# Fitting a nanobody to a helix and strand of a RelE/StbE toxin

This site asks a binder to cover exposed hydrophobic side chains while accommodating charges of both signs beside them. It spans helices and a β-strand of the target, a Bacteroidota mRNA interferase toxin of the RelE/StbE family, from a type II toxin-antitoxin system.

Target sequence: MHMYSIEFTRNALKSLKKIDLVYQRLIIEKIEALQINPHESGNVKALKGVSGYYRLRVADYRVIYELNNNMLVILIIDINHRKDVYR

Starting nanobody (VHH): EVQLVESGGGVVQPGGSLRLSCAASGFTVDDYNMYWYRQAAGIERELIASISDDGDIYYVDSVKGRFTISRDNSENTMYLQMNSLRAEDTGLYYCAAIEFNDRRLRVSRYWGQGTLVTVSS

Predicted complex (target, then binder):
């Protein structure tokens, strides 16, 4: 069983802190689940055209992360509300 | 070192009351978002109540009106007052806290070991 460490960009951490308490908790739980299985979910998709980058869906939020298999690190890059994705 | 220790669980009849305590060390209870979860046999652990660092409170519908979350900074303790207890409230009750570490750019979640509540006639 692999255990990845979770790191955040400053932007992602700032965004997470601003999210409503109920959804903030849920997002953290789903991010923690990636530590054991970063690919096992109906809610994870690889981003097209960018190797090593993935999107985790949590309710109306999207979590963008980079998976570094050499260092066993999941870097949380960005957390956005679904309605903001079309920028 | 962050530690959370639950207490106050026990056996009670339907309609009874219990007050759970979550004693914290290594941080101050009003600095972190804090949570009560419960786990019934054969079910995943579920959130039942939460209190944010600035005092916003949330309850799931099944406990709203019967349970009250609070904290006491002088005792560094979070509480869950449980009234009108029902058989379906039986389970292992956990407190949790979430730390946002801006210096390390990390988020940590801390759990207590749990305290058992049994509601039976």
């Amino acid at each position: 069983m692999h255990m990845y460490s979770i790191e955040f960009t400053r932007n992602a951490l700032k965004s997470l802190k601003k999210i409503d308490l109920v959804y903030q908790r849920l997002i953290i739980e789903k991010i923690e689940a990636l530590q054991i299985n970063p690919h096992e979910s109906g809610n994870v998709k690889a981003l097209k055209g960018v190797s090593g980058y993935y999107r985790l869906r949590v309710a109306d939020y999207r979590v963008i992360y980079e998976l570094n298999n050499n260092m066993l690190v999941i870097l949380i890059i960005d957390i956005n509300h679904r309605k903001d994705v079309y920028r | 070192e962050v530690q959370l220790v639950e207490s106050g669980g026990g056996v009670v009849q339907p309609g009874g009351s219990l007050r759970l305590s979550c004693a914290a060390s290594g941080f101050t209870v009003d600095d972190y978002n804090m949570y009560w979860y419960r786990q019934a046999a054969g079910i995943e652990r579920e959130l039942i109540a939460s209190i944010s660092d600035d005092g916003d409170i949330y309850y799931v519908d099944s406990v709203k009106g019967r349970f009250t979350i609070s904290r006491d900074n002088s005792e560094n303790t979070m509480y869950l007052q449980m009234n009108s207890l029902r058989a379906e409230d039986t389970g292992l009750y956990y407190c949790a806290a979430i730390e946002f570490n801006d210096r390390r750019l990390r988020v940590s979640r801390y759990w207590g070991q749990g305290t058992l509540v049994t509601v039976s006639s």

The target's helices present L13, L16, L21, V22 and I28 among the charged R10, K17, R25, E29 and E32, and its strand contributes E7 and F8. Numbering is sequential along each chain, not by an antibody scheme. All structures and binding outcomes here are computed, not measured. Each design is built on and compared with the baseline, the best design so far.

## The helical face around target L21 and I28

The I98W design ranks far lower than the starting baseline. Binder I98, in CDR3, rests against target R25 and I28, whereas the tryptophan variant has no reliably modelled pose. The indole is probably too bulky for this space.

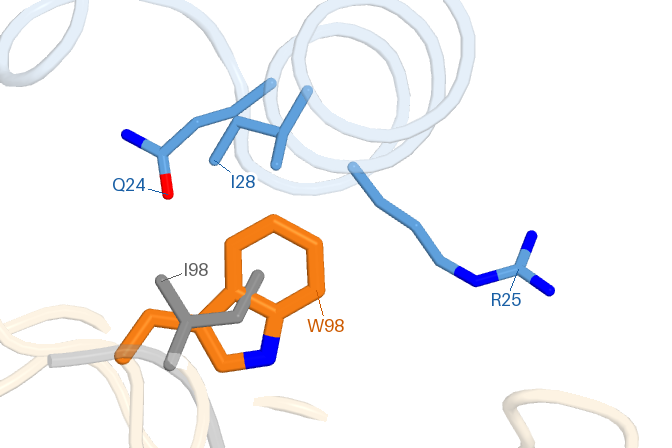
I98W beside target Q24, R25 and I28, with the old side chain gray, the new one orange and target residues blue. In every panel, a dashed line is a polar contact in that particular model; the text counts only contacts that most of the models share.

Y35V/I98Q gives a much poorer predicted binder. CDR1 loses the Y35 ring that covers target L21 and R25, binder position 98 turns polar beside target I28, and no convincing complex emerges. Either replacement could be responsible.

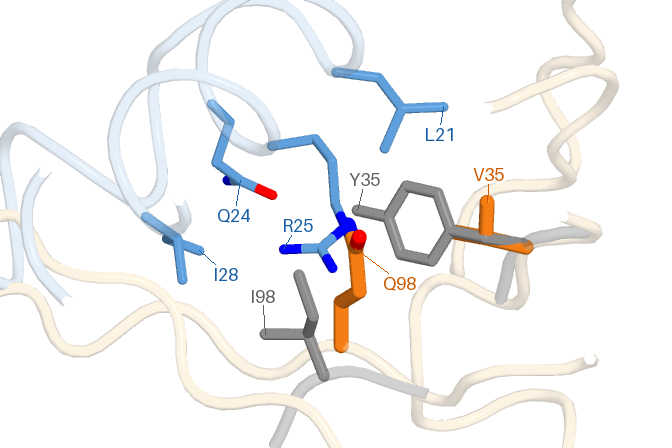
Y35V/I98Q laid onto the baseline pose, near target L21, Q24, R25 and I28.

## CDR3 and CDR2 across the site

L105I is predicted to destabilize the complex greatly. In CDR3, L105 makes a backbone-to-backbone hydrogen bond with target F8 and leans on target R10. Isoleucine leaves the pose uncertain, perhaps because branching next to the backbone fits this pairing poorly.

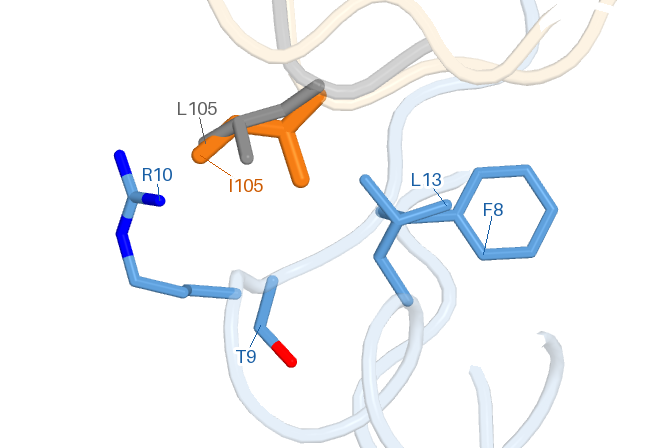
L105I with target F8, T9, R10 and L13.

With S52Y, the nanobody is expected to be a much weaker binder. The small CDR2 serine sits against target L21, and the variant cannot be placed with confidence. There may be no room for a ring.

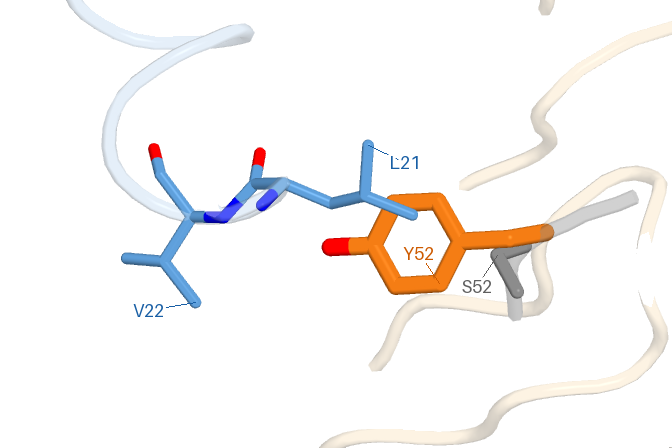
S52Y next to target L21 and V22.

F100S/R106G ranks far below the baseline. Binder F100 nestles among target L13, L16, K17, Q24 and I28, while binder R106 forms a salt bridge with target E7. Removing both CDR3 side chains leaves no dependable pose, and their contributions cannot be separated.

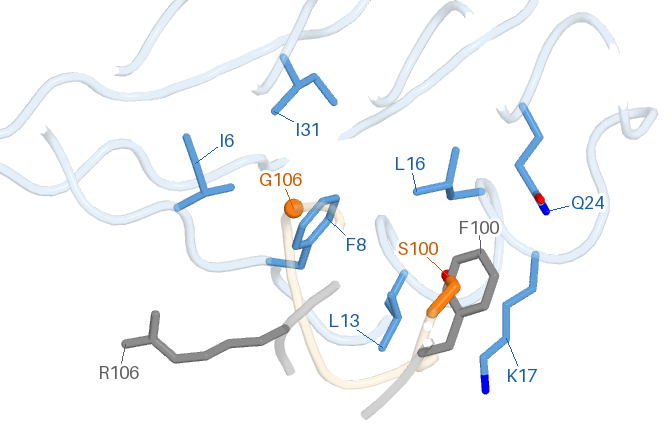
F100S/R106G overlaid on the baseline pose, with target residues including F8, L13, L16 and K17.

L105A makes a far poorer predicted binder. Alanine could in principle keep the backbone bond to target F8, yet the pose is unresolved. This suggests that leucine's side chain, lying against target R10, helps seat the loop.

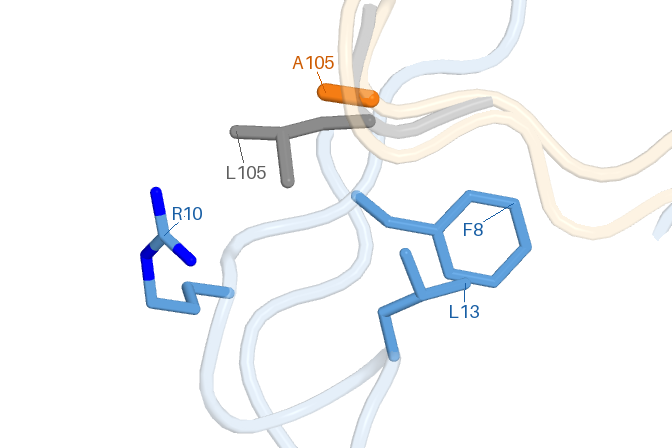
L105A near target F8, R10 and L13.

The I98Y design ranks lower. A phenol replaces the isoleucine that touches target R25 and I28, and the model offers no trustworthy placement. The penalty is smaller than with tryptophan, but both results suggest that aromatic rings fit poorly here.

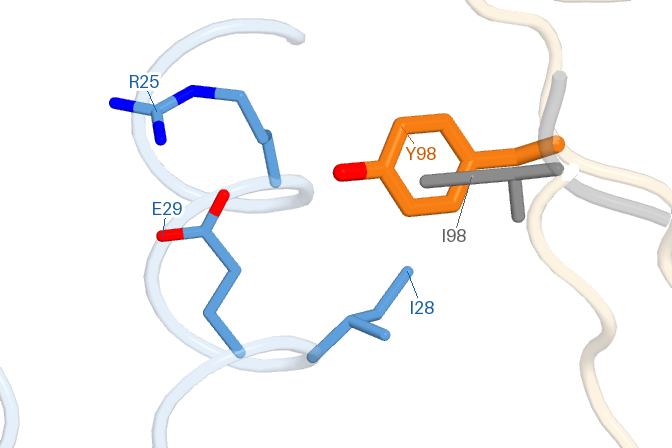
I98Y alongside target R25, I28 and E29.

S50K/Y58W is predicted to destabilize the complex severely. In CDR2, S50 only grazes target L21, and Y58 lies against target V22. The variant has no well-defined pose; the added charge, the larger ring or both may disturb this hydrophobic patch.

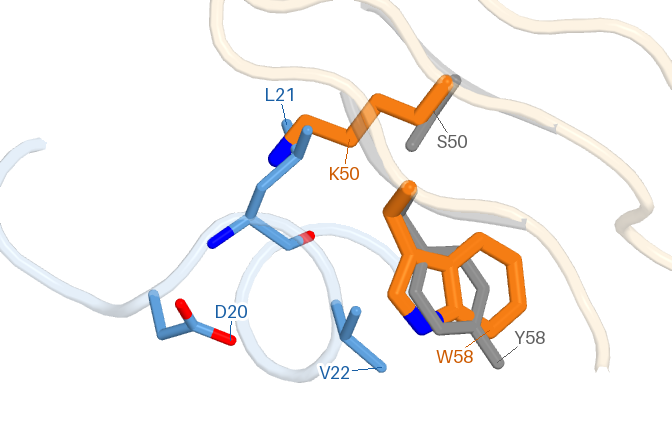
S50K/Y58W laid onto the baseline pose, by target D20, L21 and V22.

## The charged rim and neighboring contacts

R109T ranks higher and becomes the baseline. The CDR3 arginine forms salt bridges with target E29 and E32, whereas threonine hydrogen-bonds to target R25 and E32. A short, neutral hydroxyl plausibly suits this mixed patch because it can engage either charge without placing another cation near target R25.

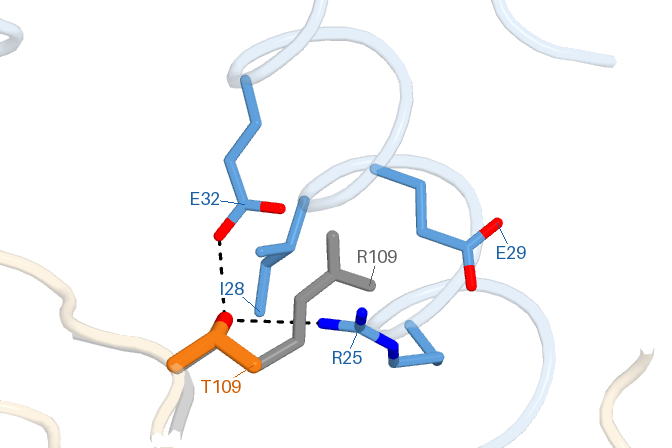
R109T among target R25, I28, E29 and E32.

T109D is expected to be a much weaker binder. Threonine's hydrogen bonds give way to a salt bridge with target R25 and contact with target L21, in a different pose. Repulsion from target E29 and E32 may drive the shift, so a new salt bridge need not mean a better interface.

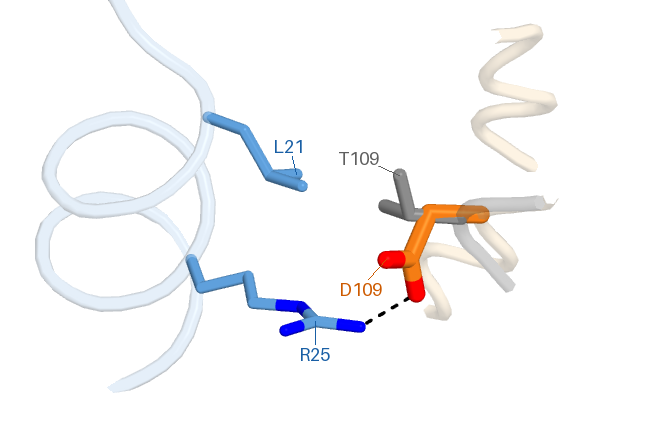
T109D with target L21 and R25, the old binder laid onto the new pose.

D102E leaves the ranking about the same and is not carried forward. Either acid at this CDR3 position pairs with target K17. Glutamate also reaches target L13, apparently to little net effect.

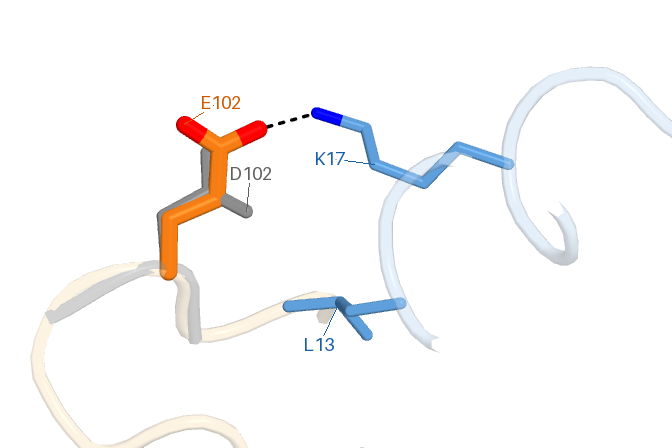
D102E beside target L13 and K17.

Y58F/T109W is a far poorer predicted binder. The binder ring beside target V22 loses its hydroxyl, and a large indole replaces the threonine bonded to target R25 and E32. No reliable pose results. Crowding at binder position 109 is plausible, but neither replacement is tested alone.

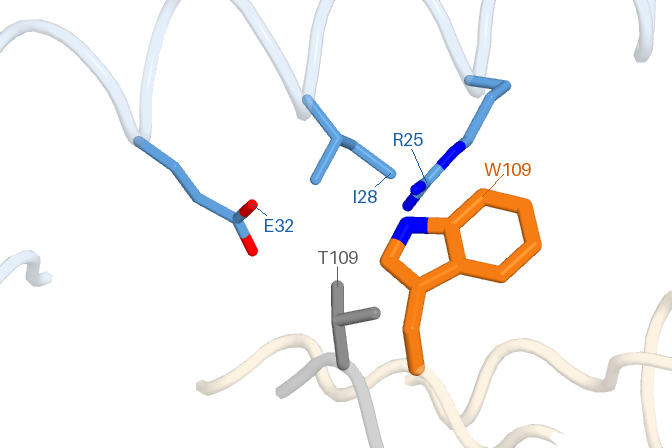
T109W near target R25, I28 and E32.

Y35D/I98D ranks far lower. Carboxylates replace the binder side chains covering target L21, R25 and I28, and the placement becomes uncertain. Although target R25 is positive, it probably cannot offset the lost packing and the cost of burying charge.

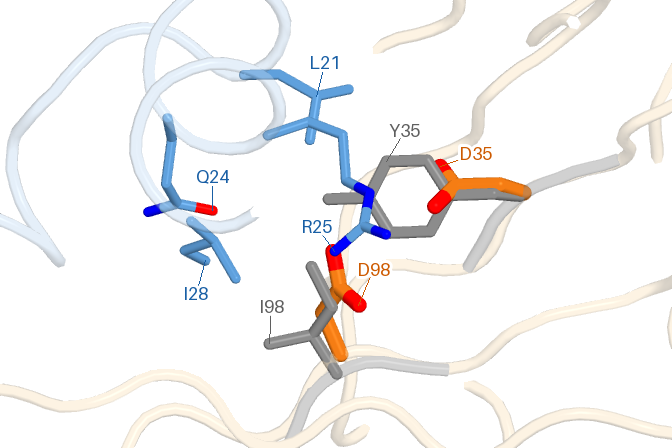
Y35D/I98D overlaid on the baseline pose, with target L21, Q24, R25 and I28.

## Along the target strand

L105V is expected to be a weaker binder. Valine touches target F8, R10 and L13 but lacks leucine's backbone bond to F8. New hydrogen bonds, from binder Y35 to target Q24 and a backbone one between binder D102 and target R10, do not compensate. As with isoleucine, β-branching may hinder strand pairing.

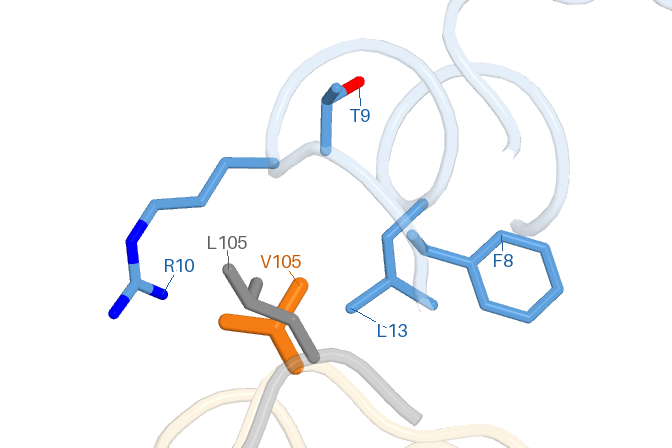
L105V with target F8, T9, R10 and L13.

R106H is predicted to destabilize the complex. Histidine still contacts target E7, but the salt bridge is gone. Being shorter and mostly neutral, it is likely a poorer partner for the carboxylate.

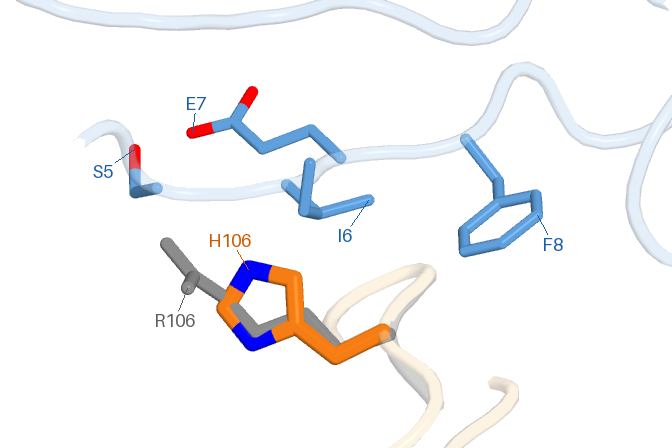
R106H alongside target S5, I6, E7 and F8.

## The hydrophobic center and loop periphery

I98L ranks far higher and is carried forward with R109T. Leucine keeps the contact with target I28 and gives up the one with target R25. Elsewhere, binder framework residue Y37 settles against target E29, while binder Y35 leaves target L21. The side chains are isomers, so shape is the likely cause, though the contacts alone do not explain so large a gain.

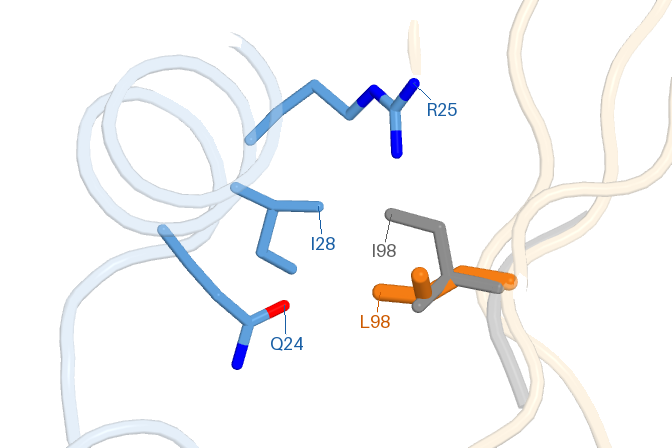
I98L beside target Q24, R25 and I28.

F100N yields a much poorer predicted binder. The baseline's phenyl ring lies among target L13, L16, K17 and Q24, and with asparagine no credible pose remains. A small polar amide presumably cannot cover this largely nonpolar surface.

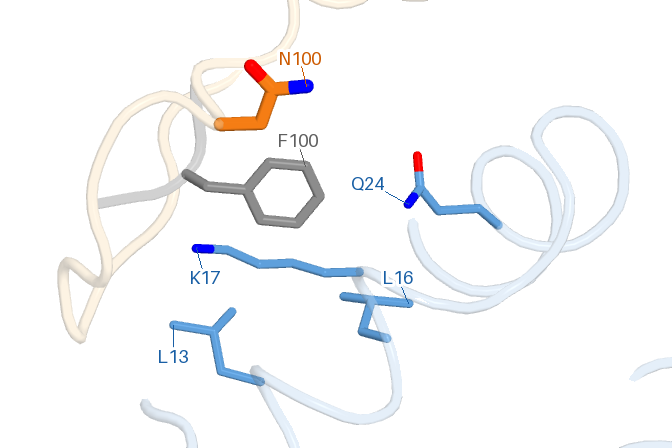
F100N laid onto the baseline pose, among target L13, L16, K17 and Q24.

Y32R/S108N is a better predicted binder, and both replacements are kept. Neither position 32 in CDR1 nor 108 in CDR3 consistently touches the target before or after, and binder F100 loses its contact with target Q24. The contacts do not explain the gain, and neither replacement can be credited alone.

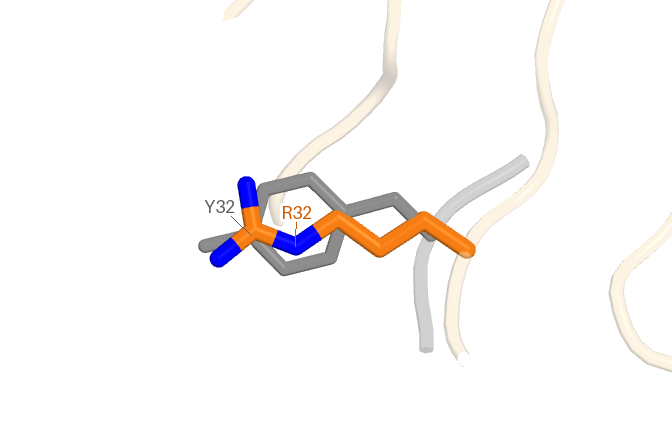
Y32R, with no target residue close enough to draw.

## The interface as a whole

The best design overall carries Y32R/I98L/S108N/R109T. It ranks far higher than the start, and its interface is predicted with confidence.

Final sequence: EVQLVESGGGVVQPGGSLRLSCAASGFTVDDRNMYWYRQAAGIERELIASISDDGDIYYVDSVKGRFTISRDNSENTMYLQMNSLRAEDTGLYYCAALEFNDRRLRVNTYWGQGTLVTVSS

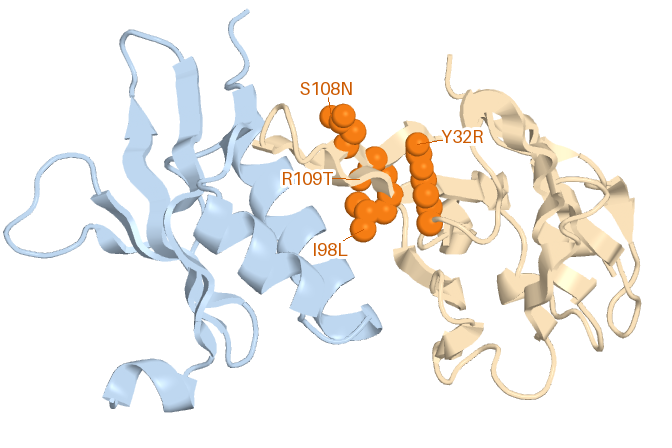
The whole final complex, with the target pale blue, the binder pale orange and side chains that differ from the start as orange spheres.

The predictions favor a closely fitted hydrophobic CDR3: leucine at 98 against target I28, phenylalanine at 100 over target L13, L16 and K17, and leucine at 105 with its backbone paired to target F8. Around these, they favor arginine at binder position 106 for target E7, either acid at 102 for target K17, and threonine at 109 between target R25 and E32.

In the modelled complex, binder N33, S50, S52 and Y58 cover target L21 and V22, binder Y35 and Y37 meet target R25, and binder V107 spans target F8 and I28. The predictions disfavor aromatic rings at binder positions 52 and 98, small polar residues at 100, shortened or β-branched side chains at 105, and negative charge at 109 or at 35 and 98 together.